Scientist: The target is the transcriptional regulator HTH-type FeoC domain-containing protein from Gilliamella, possibly a single domain of it: MQGDNLASFIIMLVTSIRDYVQLKGRTDLQDIARHFRIPNSATVQMLDFWIKKGCIQQLTIEDNQTACKLNQCKTCAGCNVYQQIVYVWLNK

The starting binder is a nanobody, numbered sequentially rather than by an antibody scheme: QLQLVESGGGLVQAGGSMRLSCAASRNIDFDVWGWHRQAPGKQRELVAKIDDDGTNYADSVKGRFTISRDNTKNTVYLQMNSLKVEDTAVYYCAAVDDDNNALYWGQGTQVTVSS

Predicted complex (target, then binder):
Amino acid sequence: MQGDNLASFIIMLVTSIRDYVQLKGRTDLQDIARHFRIPNSATVQMLDFWIKKGCIQQLTIEDNQTACKLNQCKTCAGCNVYQQIVYVWLNK
Amino acid sequence: QLQLVESGGGLVQAGGSMRLSCAASRNIDFDVWGWHRQAPGKQRELVAKIDDDGTNYADSVKGRFTISRDNTKNTVYLQMNSLKVEDTAVYYCAAVDDDNNALYWGQGTQVTVSS
């Protein structure tokens, strides 16, 4: 894929991710990443664009992961920060 | 495998009305139906959605467009009244099945509003 076509692909993917979150209202990072078949880290970066635009809010599920944030999760198996990220569409 | 098929598009004069339909090829109890549109040179935007909690509309169409559904026919509708030239776009239906973490899109139907 040439550089010009890469920019068009990324714009289309970023727009499709927005539409997906808007329709679902609330969905987690793994759902989005799995649906679009992209890595979690790339998904976070693409959603950051819409967060900065003010139409999507990122939430961390703190009740389930307080130990991870307080450095108490050093010994917890399966502590995956990406599993705790949720995106919510903002009706504004 | 699953397909959403839009119908009802075409040419209409400004001030006129048009009804779009979108039918699913299988009986699925979708959690959310949506209508999106994409005008030439613009990004796709949500026009209306309907779920068990009710309906939601883009500000540009409130009071003119009505989304509805018939679950017995696996069909969603968009009634468009008081059409304006700026409503000219390709209209896409979408459907969400939360149980299967699935989002489906139709192929689109053209709506052209002439002045």

How does it sit?

Colleague: All structures and binding outcomes here are predictions, with no experimental measurements behind them. The nanobody lies against a mostly helical patch. Its Val32, His36 and Val96 gather around target Leu23, while its Leu46 and Lys49 meet target Gln22. Framework Arg44 and Trp105 contact target Asp19, and the CDR3 loop reaches target Tyr20, Lys24 and Asp31.

Scientist: What does L103F do in CDR3?

Colleague: Leu103 rests against target Tyr20. With phenylalanine, predicted affinity is higher, and this variant becomes the baseline. The ring keeps that contact and adds target Leu23 and Phe36, probably covering the hydrophobic surface more fully. Binder Val96 also gains contact with target Tyr20, though binder Asp98 now lies near the like-charged target Asp31.

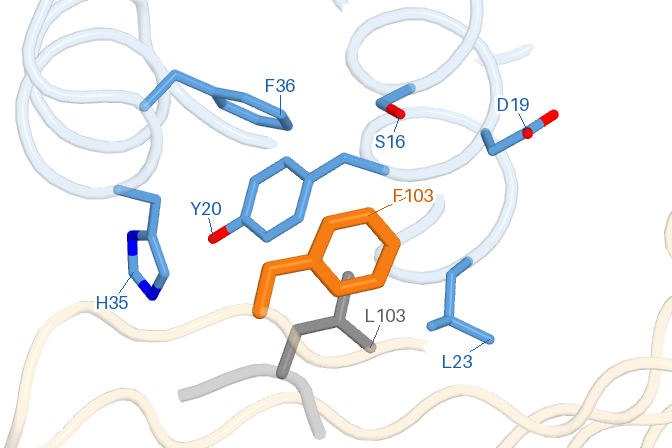
L103F is shown with the old side chain gray, the new one orange, and target residues including Tyr20, Leu23 and Phe36 blue. The close-ups each come from a single predicted structure, whose polar contacts are dashed; the text goes by what most predictions agree on, which may be fewer bonds.

Scientist: And N100F+F103W?

Colleague: Asn100 has no steady partner, while Phe103 has those hydrophobic contacts. The variant is far less likely to bind, by the model, and has no reliable placement. Tryptophan may be too bulky, but the two effects cannot be separated.

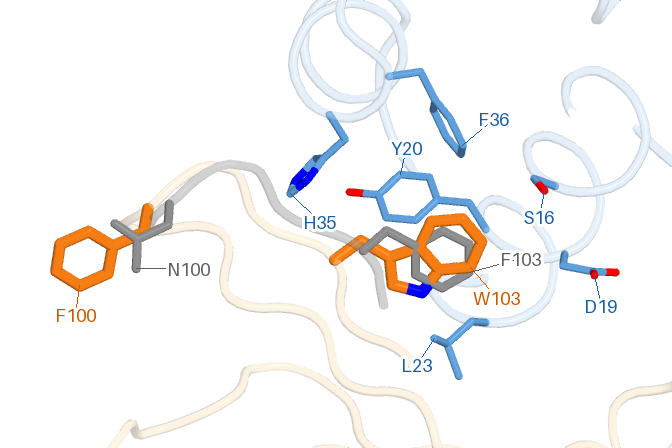
N100F+F103W is shown with target Tyr20, Leu23 and Phe36.

Scientist: What about D98W+N101L?

Colleague: Asp98 forms a salt bridge with target Lys24 and a hydrogen bond with target His35; Asn101 lies against target Arg34 and His35. Predicted affinity is much lower, and the binding geometry is uncertain. Losing the salt bridge is one plausible cause.

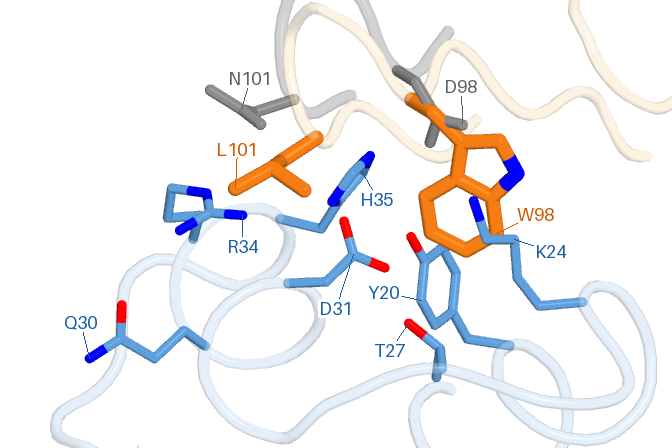
D98W+N101L is overlaid on the baseline pose near target Lys24, Arg34 and His35.

Scientist: How does N100Y fare alone?

Colleague: Asn100 makes no lasting target contact. The variant is inferior by the score, so asparagine stays. Tyrosine finds no partner either, and the contacts do not explain the drop.

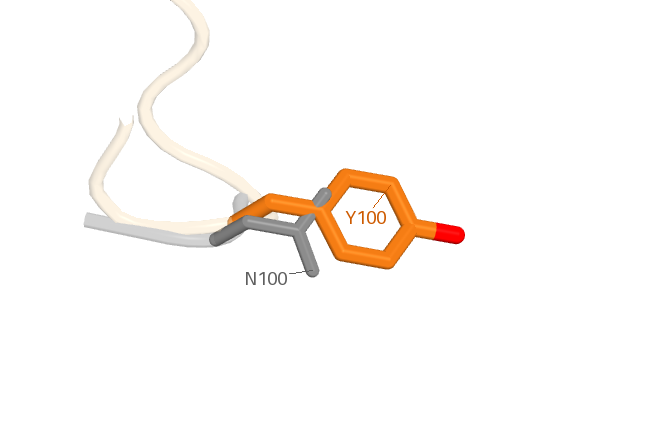
N100Y is shown with no target residue close enough to draw.

Scientist: What happens with N101D+A102G?

Colleague: Asn101 leans on target Arg34 and His35, and Ala102 makes a backbone hydrogen bond to that histidine. The modelled interface improves, and both mutations enter the baseline. Asp101 retains the packing and adds a salt bridge to target Arg34, while Gly102 only grazes the histidine. The charge pair or glycine's flexibility could be responsible.

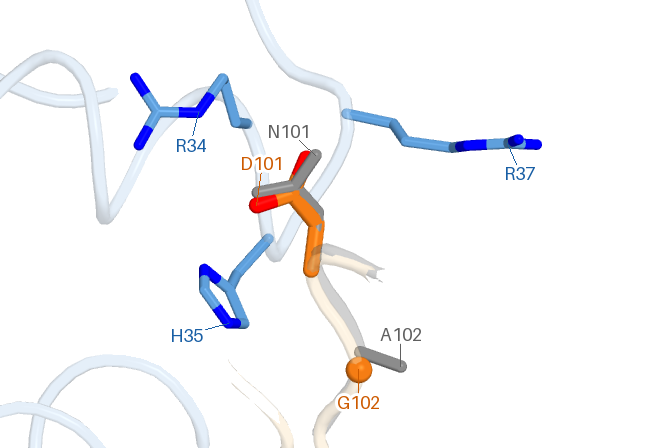
N101D+A102G is shown beside target Arg34, His35 and Arg37.

Scientist: And V96I+D97S?

Colleague: Val96 contacts target Tyr20, and Asp97 just brushes target His35. Predicted affinity is essentially unchanged, so the baseline stands. Ile96 extends to target Leu23 and Lys24, and Ser97 makes a backbone hydrogen bond to the histidine, yet the extra contacts bring no evident net gain.

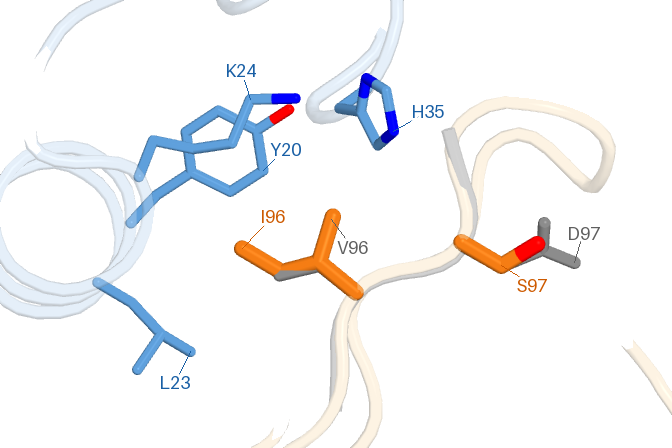
V96I+D97S is shown with target Tyr20, Leu23, Lys24 and His35.

Scientist: What about V32H, in CDR1?

Colleague: Val32 sits against target Leu23. The mutation is predicted to destabilize the complex greatly. His32 touches target Leu23 and Lys24, and CDR3 gains contacts too, so lost contact is no explanation. Perhaps a larger, polar ring is costly to bury against leucine.

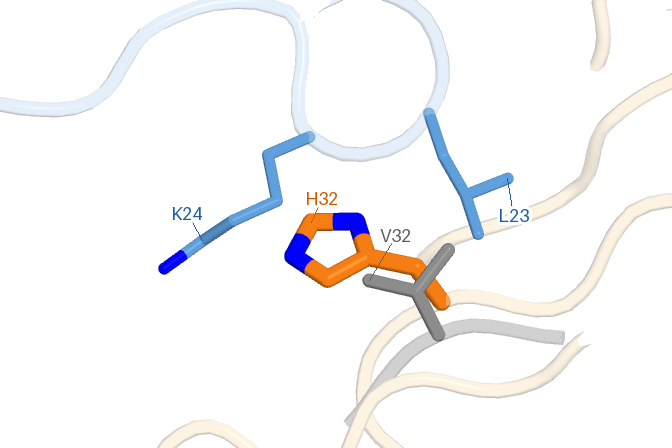
V32H is shown beside target Leu23 and Lys24.

Scientist: What does F103V do?

Colleague: In this baseline, Phe103 spans target Asp19, Tyr20, Leu23 and Phe36. Predicted affinity is far lower with valine, and no dependable pose emerges. A short, branched side chain probably cannot cover that surface.

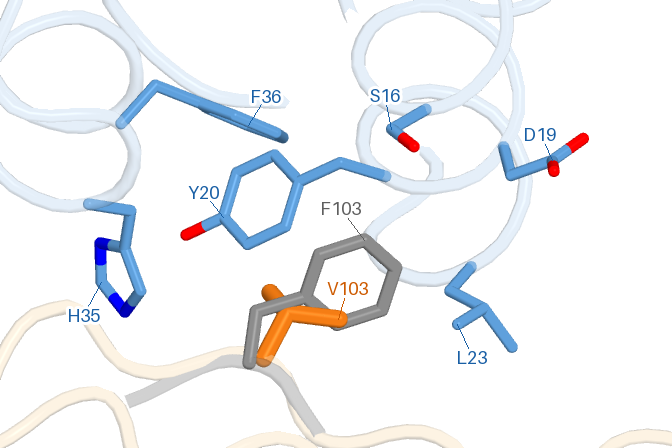
F103V is overlaid on the baseline pose near target Asp19, Tyr20, Leu23 and Phe36.

Scientist: And K49N+D98W+D101E?

Colleague: Lys49, in CDR2, hydrogen-bonds to the backbone of target Gln22 and Leu23. Binder Asp98 and Asp101 pair with target Lys24 and Arg34, respectively. The variant is far inferior by the score and cannot be placed with confidence. Several polar anchors may be disturbed at once, so no single mutation takes the blame.

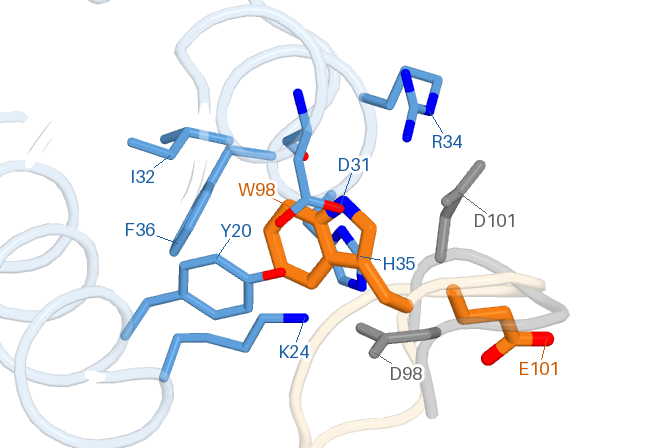
D98W+D101E is overlaid on the baseline pose near target Lys24, Asp31 and Arg34.

Scientist: How about V96I+D101L?

Colleague: Val96 touches target Tyr20, and Asp101 has its salt bridge to target Arg34. The pair is predicted to stabilize the complex and joins the baseline. Ile96 adds target Leu23 and Lys24, while Leu101 gives up the bridge but still lies against target Arg34 and His35. Nonpolar packing may outweigh an exposed charge pair, though either mutation could contribute.

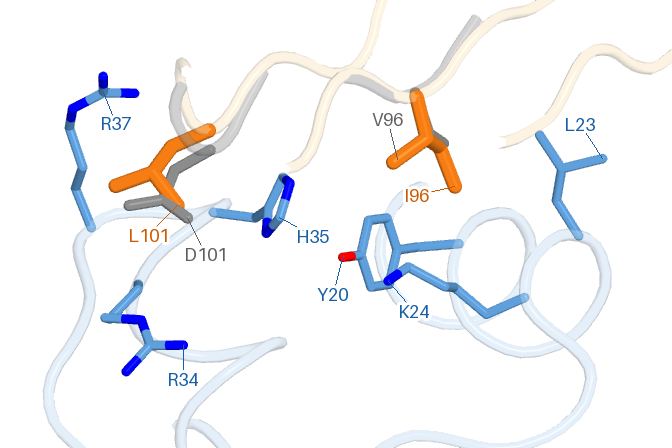
V96I+D101L is shown with target Tyr20, Leu23, Arg34 and His35.

Scientist: What comes of A94Y+D97F?

Colleague: Ala94 only skims target Leu23, as Asp97 does target His35. By the model, this variant is much less likely to bind, and its position is unresolved. Two large rings might crowd or reshape CDR3.

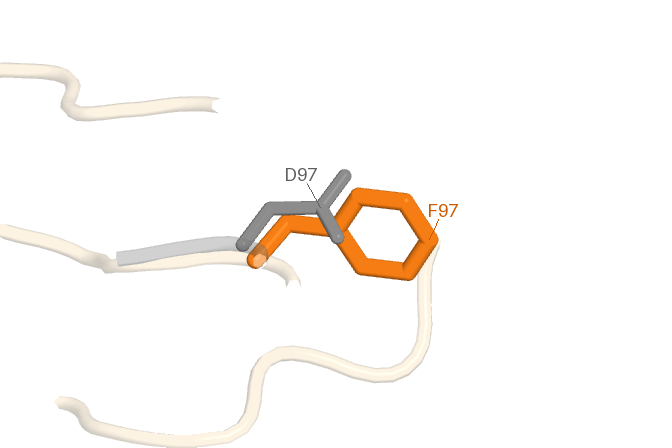
D97F is overlaid on the baseline pose, with no target residue close enough to draw.

Scientist: And A94N+D97S+N100D?

Colleague: The old residues lightly touch target Leu23, His35 and Arg37, respectively. Predicted affinity is higher, and all three mutations are carried forward. Asn94 and Asp100 remain marginal contacts, but Ser97 makes a backbone hydrogen bond to target His35, which binder Ile96 now also reaches. The loop may sit better, although no mutation is isolated.

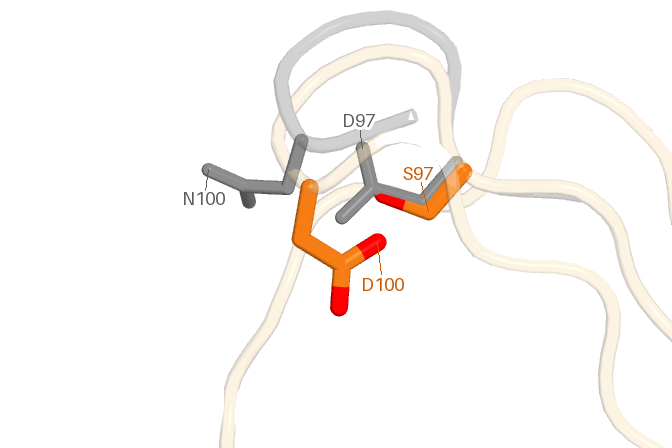
D97S+N100D is shown with no target residue near enough to draw.

Scientist: What about N94D+F103I?

Colleague: Asn94 hardly reaches target Leu23, and Phe103 now rests on target Asp19 and Tyr20. The pair is predicted to destabilize the complex severely, leaving no trustworthy pose. Losing the ring is a likely cause, given F103V, but the added charge could also matter.

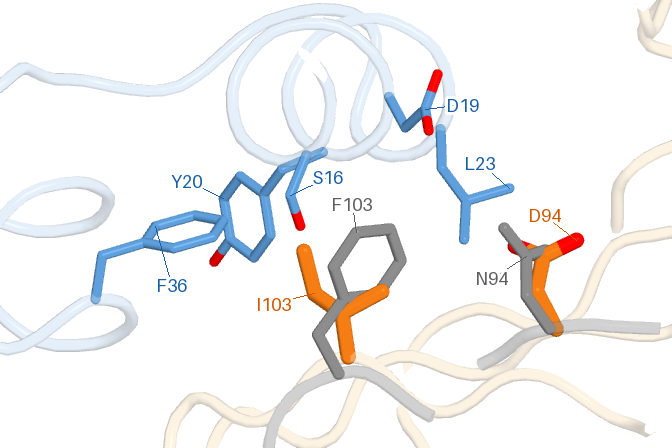
N94D+F103I is overlaid on the baseline pose near target Asp19, Tyr20 and Leu23.

Scientist: How does I96T+S97T+F103Y fare?

Colleague: Ile96 contacts target Tyr20, Leu23, Lys24 and His35; Ser97 bonds to that histidine, and Phe103 meets target Asp19 and Tyr20. The modelled interface deteriorates sharply. Thr96 retains only target Tyr20, while Thr97 keeps the backbone bond. Tyr103 lies against target Tyr20 and Phe36, hydrogen-bonding to the former's backbone, and the binder's own Asp31 gains a salt bridge to target Lys24. These polar gains may not repay the lost hydrophobic packing.

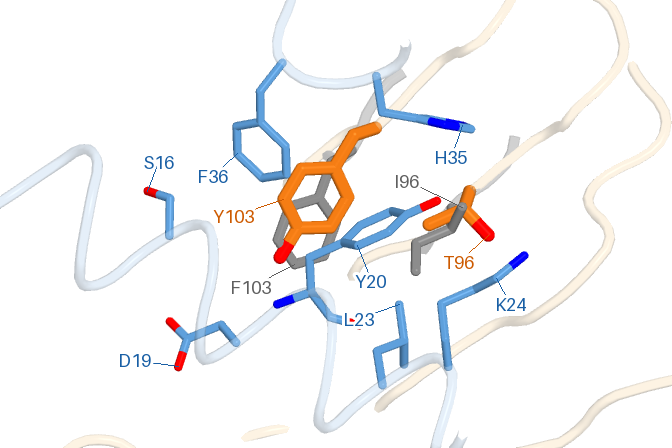
I96T+F103Y is shown with target Tyr20, Leu23, Lys24 and Phe36.

Scientist: And L101N?

Colleague: Leu101 lies along target Arg34 and His35. Predicted affinity is lower, so leucine stays. Asn101 keeps both contacts and adds a backbone hydrogen bond to the histidine, but binder Ile96 and Ser97 lose their hold on it. Asparagine seems to shift how the loop sits.

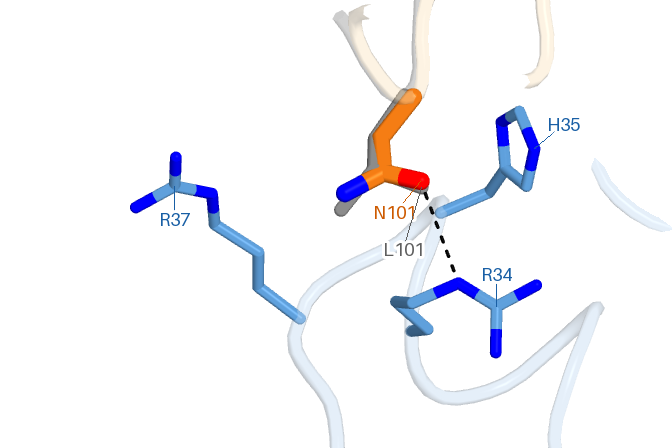
L101N is shown beside target Arg34, His35 and Arg37.

Scientist: What does K49R+S97F+L101N do?

Colleague: Lys49 now bonds to the backbone of target Leu23 and Lys24. Binder Ser97 and Leu101 both engage target His35, the leucine also meeting target Arg34. The variant is far inferior by the score. Arg49 loses the bond to target Lys24, Phe97 barely reaches the histidine, and binder Ile96 lets go of it, although Asn101 gains a backbone bond there. Disruption in both loops may add up.

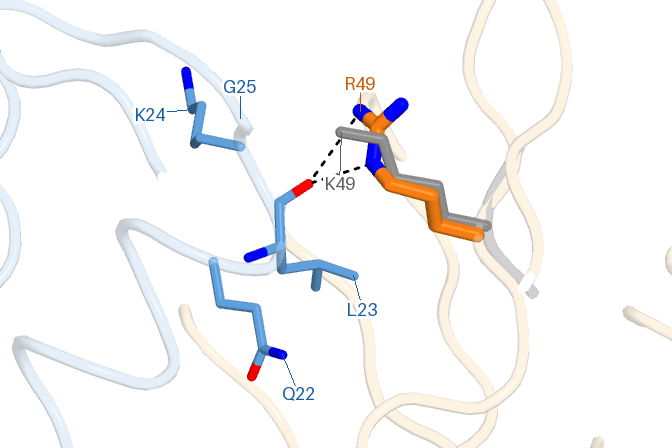
K49R is shown with target Gln22, Leu23, Lys24 and Gly25.

Scientist: And D53Y+L101D?

Colleague: Asp53, in CDR2, has no consistent partner, while Leu101 covers target Arg34 and His35. The modelled interface deteriorates, and the baseline holds. Tyr53 makes no steady contact, Asp101 restores the salt bridge to target Arg34, and binder Lys49 loses its bond to the backbone of target Lys24. This fits a preference for leucine at 101, though D53Y may contribute.

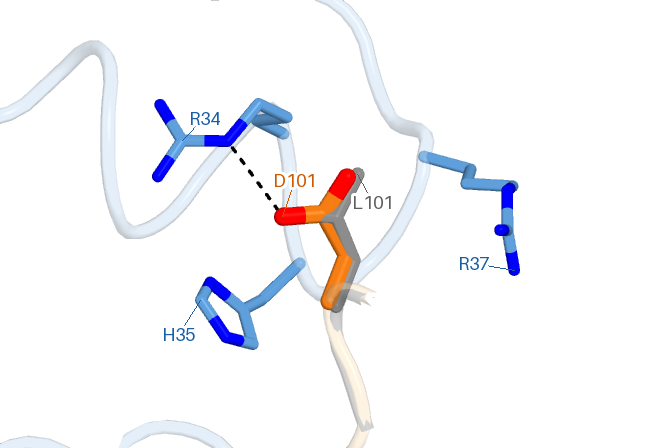
L101D is shown next to target Arg34, His35 and Arg37.

Scientist: Which design is best overall?

Colleague: The one carrying A94N+V96I+D97S+N100D+N101L+A102G+L103F, all in CDR3. Its predicted affinity is far higher than the starting design's, and its interface is modelled with confidence.

Its sequence is: QLQLVESGGGLVQAGGSMRLSCAASRNIDFDVWGWHRQAPGKQRELVAKIDDDGTNYADSVKGRFTISRDNTKNTVYLQMNSLKVEDTAVYYCNAISDDDLGFYWGQGTQVTVSS

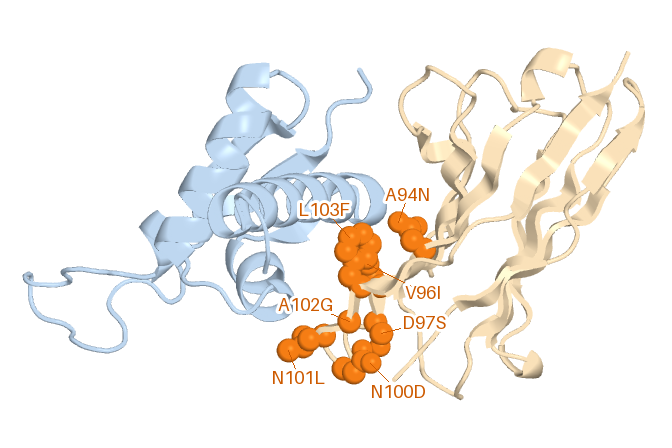
The final complex is shown with the target pale blue, the binder pale orange, and side chains that differ from the start as orange spheres.

Scientist: So what does this target want from a binder?

Colleague: The predictions favor hydrophobic coverage of target Tyr20 and Leu23, supplied by binder Phe103, Ile96 and the compact Val32. Single mutations support the choices at 103 and 32 most directly. Along target Arg34 and His35, they favor leucine at binder position 101 and a small residue such as serine at 97, with its backbone hydrogen bond.

Around that core, the favored design keeps binder Lys49 bonded to the target backbone, binder Asp98 paired with target Lys24, and binder Arg44 paired with target Asp19. Framework Leu46 and Trp105 add packing, though no variant probes them.

The predictions argue against histidine at binder position 32 and short, branched side chains at 103. They also disfavor every variant with an aromatic residue at 94, 97, 98 or 100, although most of those include other mutations. An extra hydrogen bond or salt bridge is not expected to help when it comes at the cost of the nonpolar packing.